A phenylalanine set between two glycines in a loop is the most distinctive residue of this site on elongation factor 1-beta from Thermoplasmatales. The site also takes in neighbouring strands and an acidic loop, and a 65-residue minibinder meets it with its second and third helices.

Target sequence: MVQLRILPESVDVNLKDLRVAITASIEKLCTINEVKEEEIGFGLSALLFSVIVPDEEGKIDSVENAISSVKNVSQVDTRDVTLI

Starting binder: QQHPQLSAKLRKKLRQLAKKSKRGRKLAKFLLQLYQRAAAQGPEAAEKAEPIIEYFIEIAKRQQQ

Backbone model:
């Protein structure tokens, strides 16, 4: 299981709309287990996607690239990678 | 000159990040907006924002390597 933290491009980005867009970009690439908003402070939040990605070379990169191509994304950080 | 007190070190890092790529420019914009929100709450909040900004810059630097 992979945790992906996504920062919006600006403070004005609607995180609900961003979540929908990211989901559409990756739903055929992985299984989405959970989506949360993570507070980063000062009234701002990041999105946290917990996804199941096949443990094959390049698969995690494909998910990251898809999210990075979504409008209004400024950073995609792959955290904790747990094999299932 | 007395700008909102983002450290000169972090200002330089954000400028370098913005020059390297379009993604770097987007991230630098977001992080400056985060600082502006913190500074609007007061100098203590602005000070707390600096390590947060540095953290996200360090992530971006690793991704560029």
């Amino acid at each position: 299981m992979v945790q992906l933290r996504i920062l919006p491009e600006s403070v004005d980005v609607n995180l609900k709309d961003l979540r929908v867009a990211i989901t559409a970009s990756i739903e055929k690439l992985c299984t989405i287990n959970e989506v949360k908003e993570e507070e980063i402070g000062f009234g701002l939040s990041a999105l946290l996607f917990s996804v199941i990605v096949p443990d094959e070379e390049g698969k995690i990169d494909s998910v990251e690239n898809a999210i990075s191509s979504v409008k209004n994304v400024s950073q995609v950080d792959t955290r904790d990678v747990t094999l299932i | 000159q007395q700008h909102p007190q983002l450290s000169a070190k972090l200002r330089k890092k954000l400028r370098q990040l913005a020059k390297k790529s379009k993604r770097g420019r987007k991230l630098a914009k977001f992080l400056l907006q985060l600082y502006q929100r913190a500074a609007a709450q007061g100098p203590e909040a602005a000070e707390k924002a600096e390590p947060i900004i540095e953290y996200f810059i360090e992530i971006a630097k690793r991704q560029q390597q």

All structures and outcomes here are model predictions, and none has been checked by experiment. Mutations are always in the binder, and target residues are marked as such. Each round starts from the working design, the best so far, which changes only where mutations are said to be kept.

Round 1 makes p.Arg37Leu, p.Ala45Phe and p.Ala49Thr, and the modelled interaction gets weaker. Both alanines lie against target Phe42, while Arg37 touches target Leu44. The variant cannot be placed reliably, so crowding of the phenylalanine by larger side chains is only a possibility.

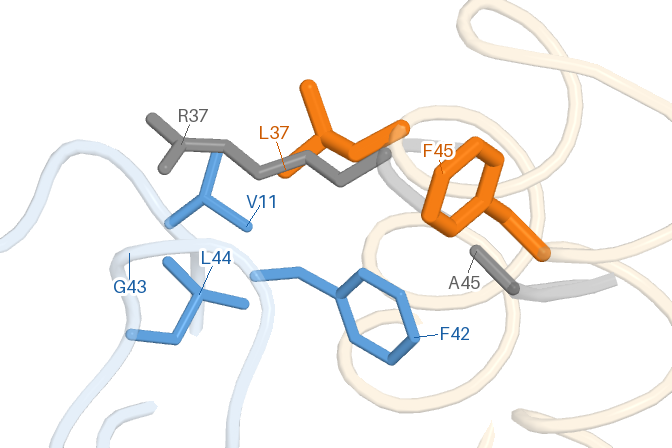
p.Arg37Leu and p.Ala45Phe, with old side chains gray, new ones orange, and target Val11, Phe42 and Leu44 blue. Each close-up shows one of several predicted models, with close polar atoms joined by dashes; the text follows the consensus of the predictions, so the two can differ.

Round 2 combines p.Ala45Ile, p.Ile52Ala and p.Phe56Trp, leaving the modelled interaction much weaker. Ala45 and Ile52 originally meet target Phe42, and Phe56 covers target Leu7 and Ile40. No dependable pose emerges; resizing three hydrophobic side chains may spoil the fit of helix 3.

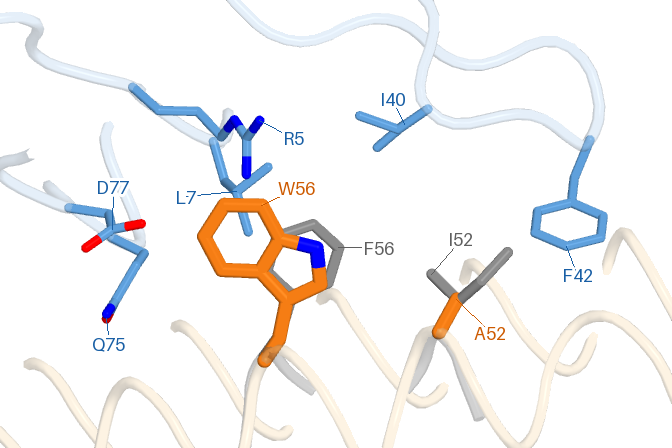
p.Phe56Trp and p.Ile52Ala with target Leu7, Ile40 and Phe42.

With p.Phe30Gln and p.Leu34Lys in round 3, the modelled interaction weakens sharply. Phe30 spans target residues 7 to 11 and Ile40, and Leu34 meets target Phe42 and Leu44. Polar replacements probably suit these largely nonpolar partners poorly, though the variant's placement is uncertain.

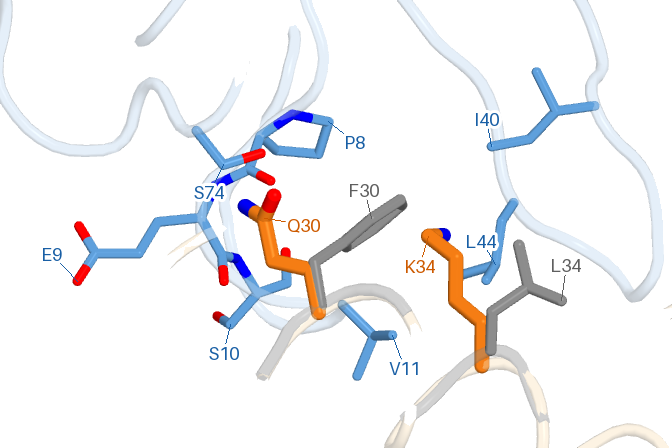
p.Phe30Gln and p.Leu34Lys laid onto the earlier pose, near target Val11, Ile40 and Leu44.

Round 4, p.Ile59Thr with p.Ala60Leu, gives a weaker modelled interaction. In helix 3, Ile59 rests on target Gln75 and Asp77, but the smaller threonine reaches only the aspartate. Leu60 hardly reaches target Gln75, just like the alanine, so it seems to offer little compensation.

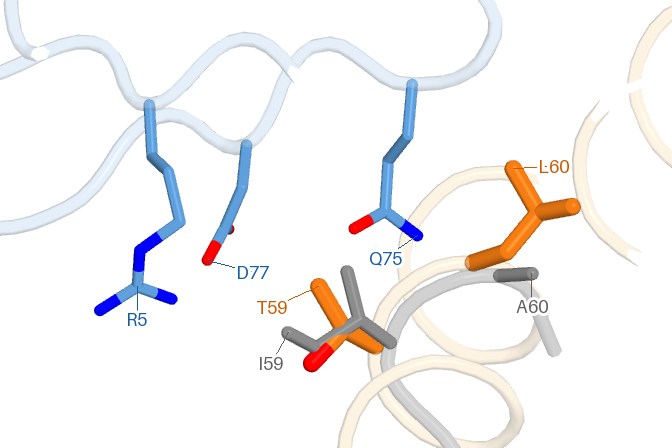
p.Ile59Thr and p.Ala60Leu with target Arg5, Gln75 and Asp77.

Round 5 brings p.Lys29Leu, p.Ala45Gly and p.Gln63Asp, and the modelled interaction weakens. Gln63 hydrogen-bonds to the backbone of target Val76, a bond the shorter aspartate loses. That is a plausible cause, although Gly45 also gives up most contact with target Phe42. Position 29 is marginal before and after.

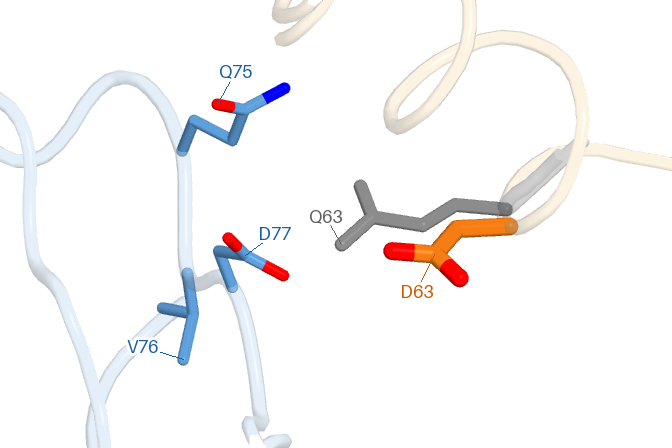
p.Gln63Asp beside target Gln75, Val76 and Asp77.

In round 6, p.Arg37Leu and p.Phe56Leu weaken the modelled interaction. Leu37 retains target Leu44 and adds target Val11. Leu56 still touches target Leu7 but loses target Ile40 and the backbone hydrogen bond with target Gln75, while Tyr55 loses its bond to target Arg5. The aromatic ring may help seat helix 3.

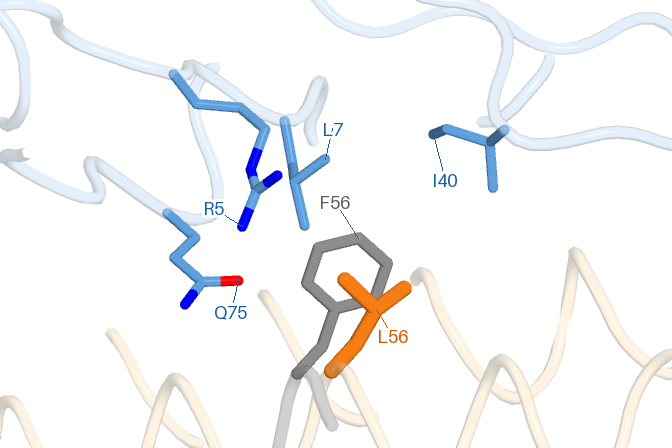
p.Phe56Leu among target Arg5, Leu7, Ile40 and Gln75.

Round 7 makes p.Arg23Gln and p.Phe30Leu, and the modelled interaction gets stronger. Where Arg23 only grazes the surface, Gln23 hydrogen-bonds to the backbone of target Val73 and Ser74. Leu30 covers less than phenylalanine but retains target Leu7, Glu9 and Ser10 and adds target Leu44. Nearby, Gln33 gains a bond to target Asp12. The new hydrogen bonds may explain the gain, but neither mutation is tested alone. Both are kept.

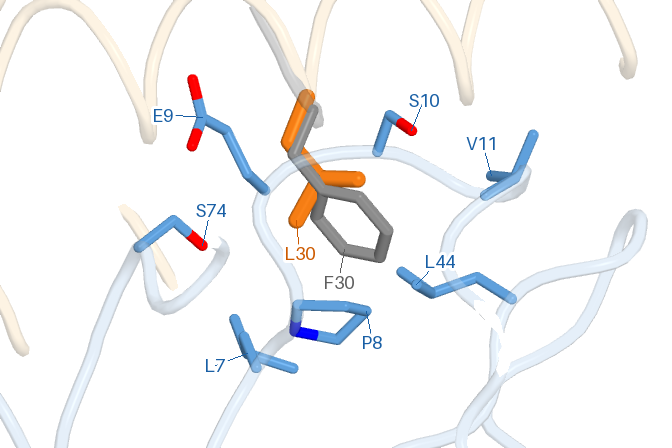
p.Phe30Leu with target Leu7, Glu9, Ser10 and Leu44.

After p.Leu6Arg, p.Gln23Met and p.Ala45Gly in round 8, the modelled interaction is about the same. Met23 trades the backbone bonds for packing against target Ser68 and Ser74, suggesting that those bonds are replaceable. Position 6 makes no lasting contact, and Gly45 only brushes target Phe42.

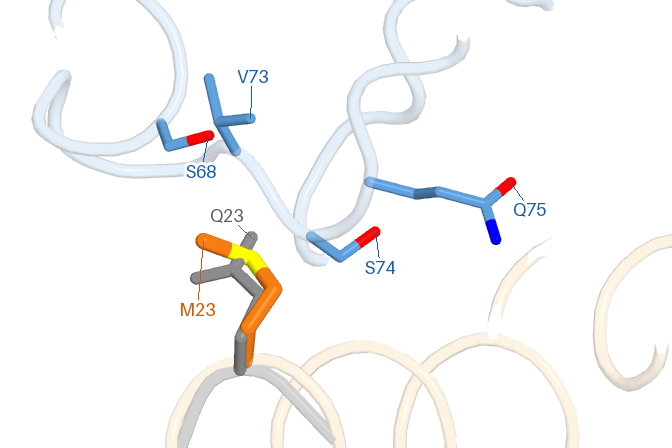
p.Gln23Met near target Ser68, Val73 and Ser74.

Round 9 introduces p.Leu30Arg, p.Ala49Ser and p.Phe56Val; the modelled interaction becomes far weaker. Leu30 and Phe56 share target Leu7, and Ala49 meets target Phe42. Adding charge and polarity while removing a ring probably disrupts this hydrophobic face, but there is no trustworthy pose to confirm it.

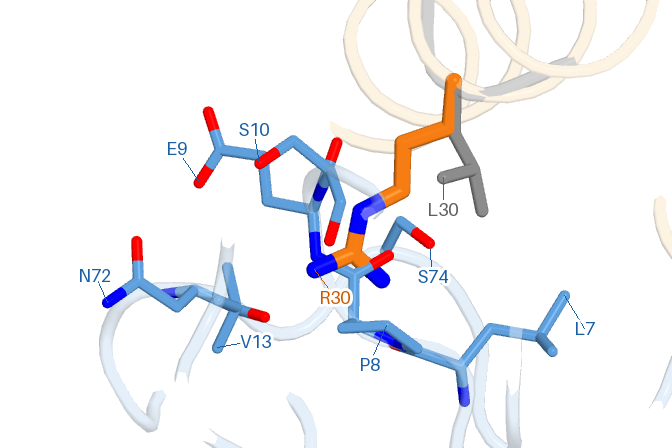
p.Leu30Arg laid onto the earlier pose, near target Leu7, Glu9 and Ser10.

In round 10, p.Gln1Ser, p.Pro4Ala and p.Ala45Gly strengthen the modelled interaction, and all are kept. Loop positions 1 and 4 have no steady target partner, Gly45 largely withdraws from target Phe42, and Gln33 regains contact with target Ser10. These contacts do not readily explain the gain, and Gly45 also appears in rounds 5 and 8 without one.

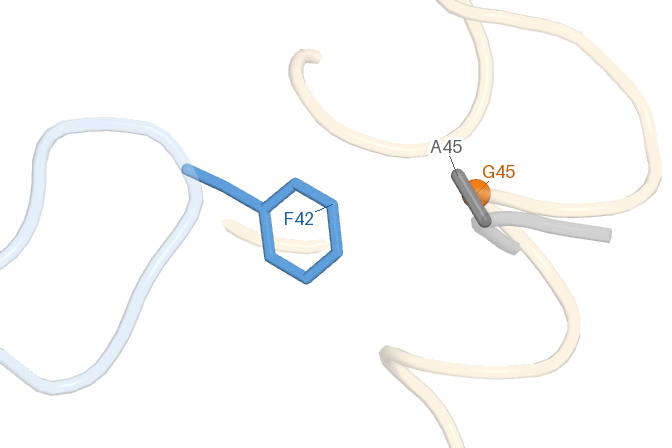
p.Ala45Gly beside target Phe42.

Round 11 pairs p.Leu30Ala with p.Tyr55His, and the modelled interaction gets much weaker. Ala30 touches only target Glu9, abandoning target Leu7, Ser10 and Leu44. His55 preserves the hydrogen bond to target Arg5 but not tyrosine's packing against it, and Gln33 loses target Asp12. A new salt bridge from Lys26 to target Glu9 apparently cannot offset these losses.

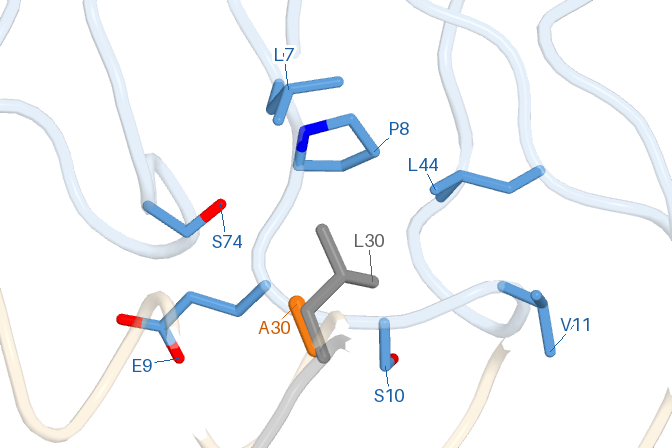
p.Leu30Ala with target Leu7, Glu9, Ser10 and Leu44.

With p.Gln33Lys and p.Ala49Leu, round 12 yields a far weaker modelled interaction. Gln33 lies along target Ser10 and Val11, hydrogen-bonding to the valine's backbone and to target Asp12. Lysine holds none of this, despite the nearby negative charge. Leu49 still meets target Phe42, making the lost amide the likelier cause.

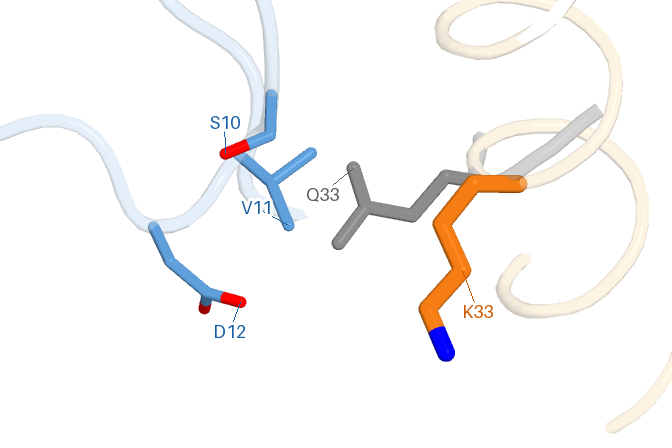
p.Gln33Lys beside target Ser10, Val11 and Asp12.

Round 13 tries p.Leu27Phe and p.Arg37Lys, which weaken the modelled interaction. Phe27 adds target Leu7 and Ser74 to leucine's contact with target Gln75, but Phe56 and Ile59 lose their hold on that glutamine, perhaps displaced by the ring. Lys37 touches target Val11 and Phe42 without arginine's hydrogen bond to the latter's backbone.

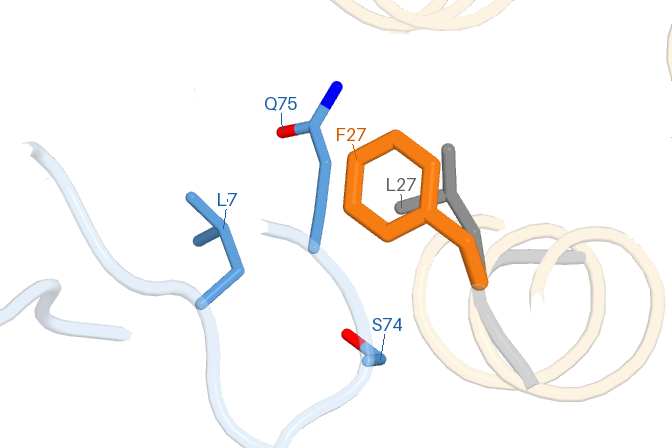
p.Leu27Phe with target Leu7, Ser74 and Gln75.

Under p.Leu34Met and p.Ala38Leu in round 14, the modelled interaction weakens greatly. Both original helix 2 residues press against target Phe42, and the variant has no reliable placement. Leucine may be too bulky for the space alanine occupies, though the methionine could also contribute.

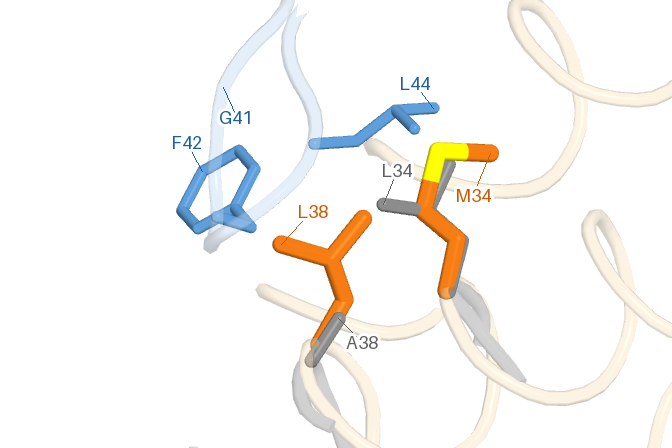
p.Leu34Met and p.Ala38Leu near target Gly41, Phe42 and Leu44.

Round 15 makes p.Lys29Arg, p.Leu34Val and p.Glu58Asp, leaving the modelled interaction essentially unchanged. Valine preserves leucine's contacts with target Phe42 and Leu44, while Arg37 and Ile52 gain packing against the phenylalanine. Positions 29 and 58 stay off the interface. A smaller branched hydrophobe thus seems acceptable at 34.

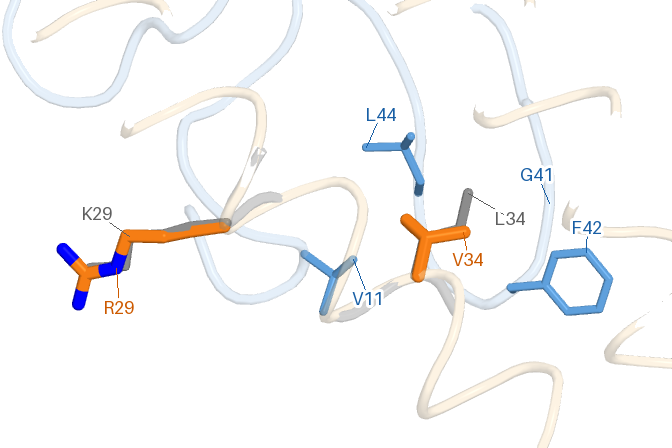
p.Leu34Val and p.Lys29Arg with target Val11, Phe42 and Leu44.

In round 16, p.Phe56Leu and p.Gln63Leu make the modelled interaction much weaker. Leu56 again retains only target Leu7. Leu63 rests against target Gln75 and Asp77, but its side chain cannot hydrogen-bond to the backbone of target Val76. Gln23 also loses its contacts, suggesting a disturbance that reaches both helices.

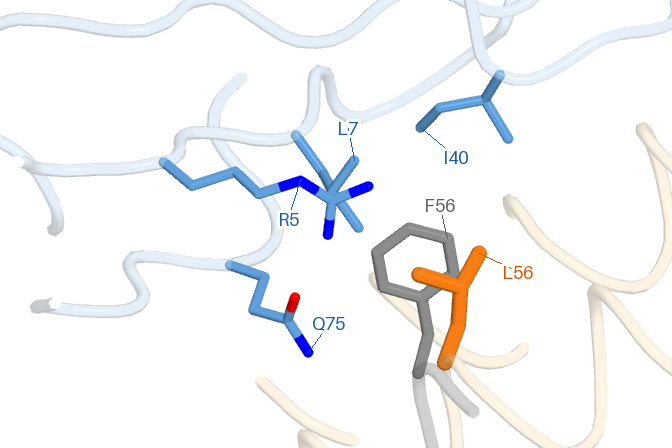
p.Phe56Leu with target Arg5, Leu7, Ile40 and Gln75.

Round 17 combines p.Gln33Ile and p.Ile52Met, and a weaker modelled interaction follows. Ile33 touches target Val11 but forfeits glutamine's hydrogen bonds. Met52 reaches target Ile40 and Phe42 more fully than isoleucine, while Ala49 loses the phenylalanine. The added packing seems a poor exchange for the polar contacts.

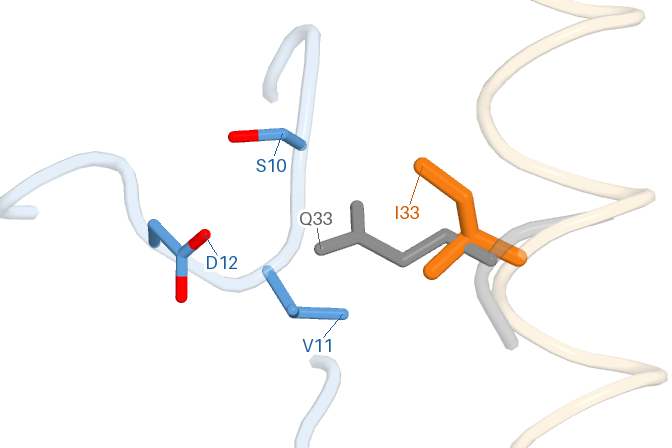
p.Gln33Ile beside target Ser10, Val11 and Asp12.

With p.Gln2Pro and p.Glu58Asp in round 18, the modelled interaction gets stronger, and both are kept. Neither loop position 2 nor helix 3 position 58 steadily touches the target before or after, so direct contacts leave the result unexplained.

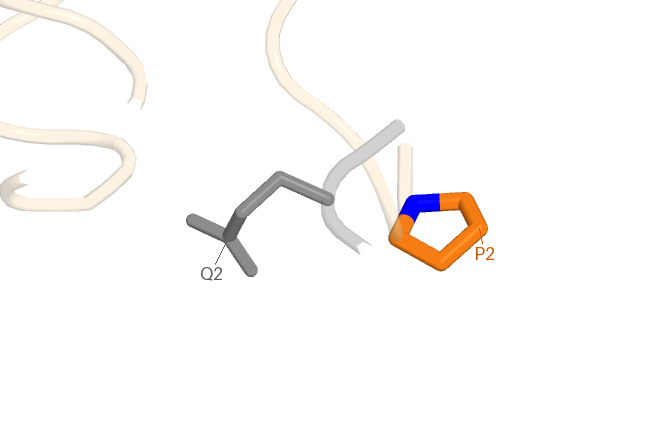
p.Gln2Pro, with the old binder laid onto the new pose and no target residue close enough to draw.

The working design after round 18 is the best overall, with a modelled interaction far stronger than at the start. It carries p.Gln1Ser, p.Gln2Pro, p.Pro4Ala, p.Arg23Gln, p.Phe30Leu, p.Ala45Gly and p.Glu58Asp.

Final binder: SPHAQLSAKLRKKLRQLAKKSKQGRKLAKLLLQLYQRAAAQGPEGAEKAEPIIEYFIDIAKRQQQ

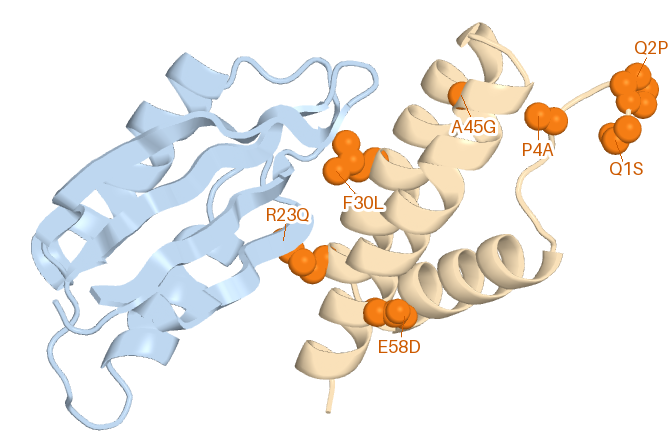
The final complex, with the target pale blue, the binder pale orange and side chains that differ from the start as orange spheres.

For this target, the predictions favor a closely fitted hydrophobic centre bordered by hydrogen bonds, although every round changes several residues and single-position preferences remain inferences. Over target Leu7, they favor leucine at binder position 30 and phenylalanine at 56, with Leu27 and Ile59 against target Gln75. Around target Phe42, they favor modest side chains: leucine or valine at 34, alanine at 38 and 49, and glycine or alanine at 45.

At the border, the favored groups are Gln33 for target Val11 and Asp12, Gln63 for the backbone of target Val76, Arg37 for the backbone of target Phe42, and Tyr55 for target Arg5. Position 23 appears to accept glutamine or methionine, and Arg62 forms a salt bridge with target Asp77 in the final model. The predictions argue against charge at 30 or 34, alanine at 30, a smaller residue at 56, extra bulk at 27, 38, 45 or 49, and giving up the glutamine amides at 33 and 63.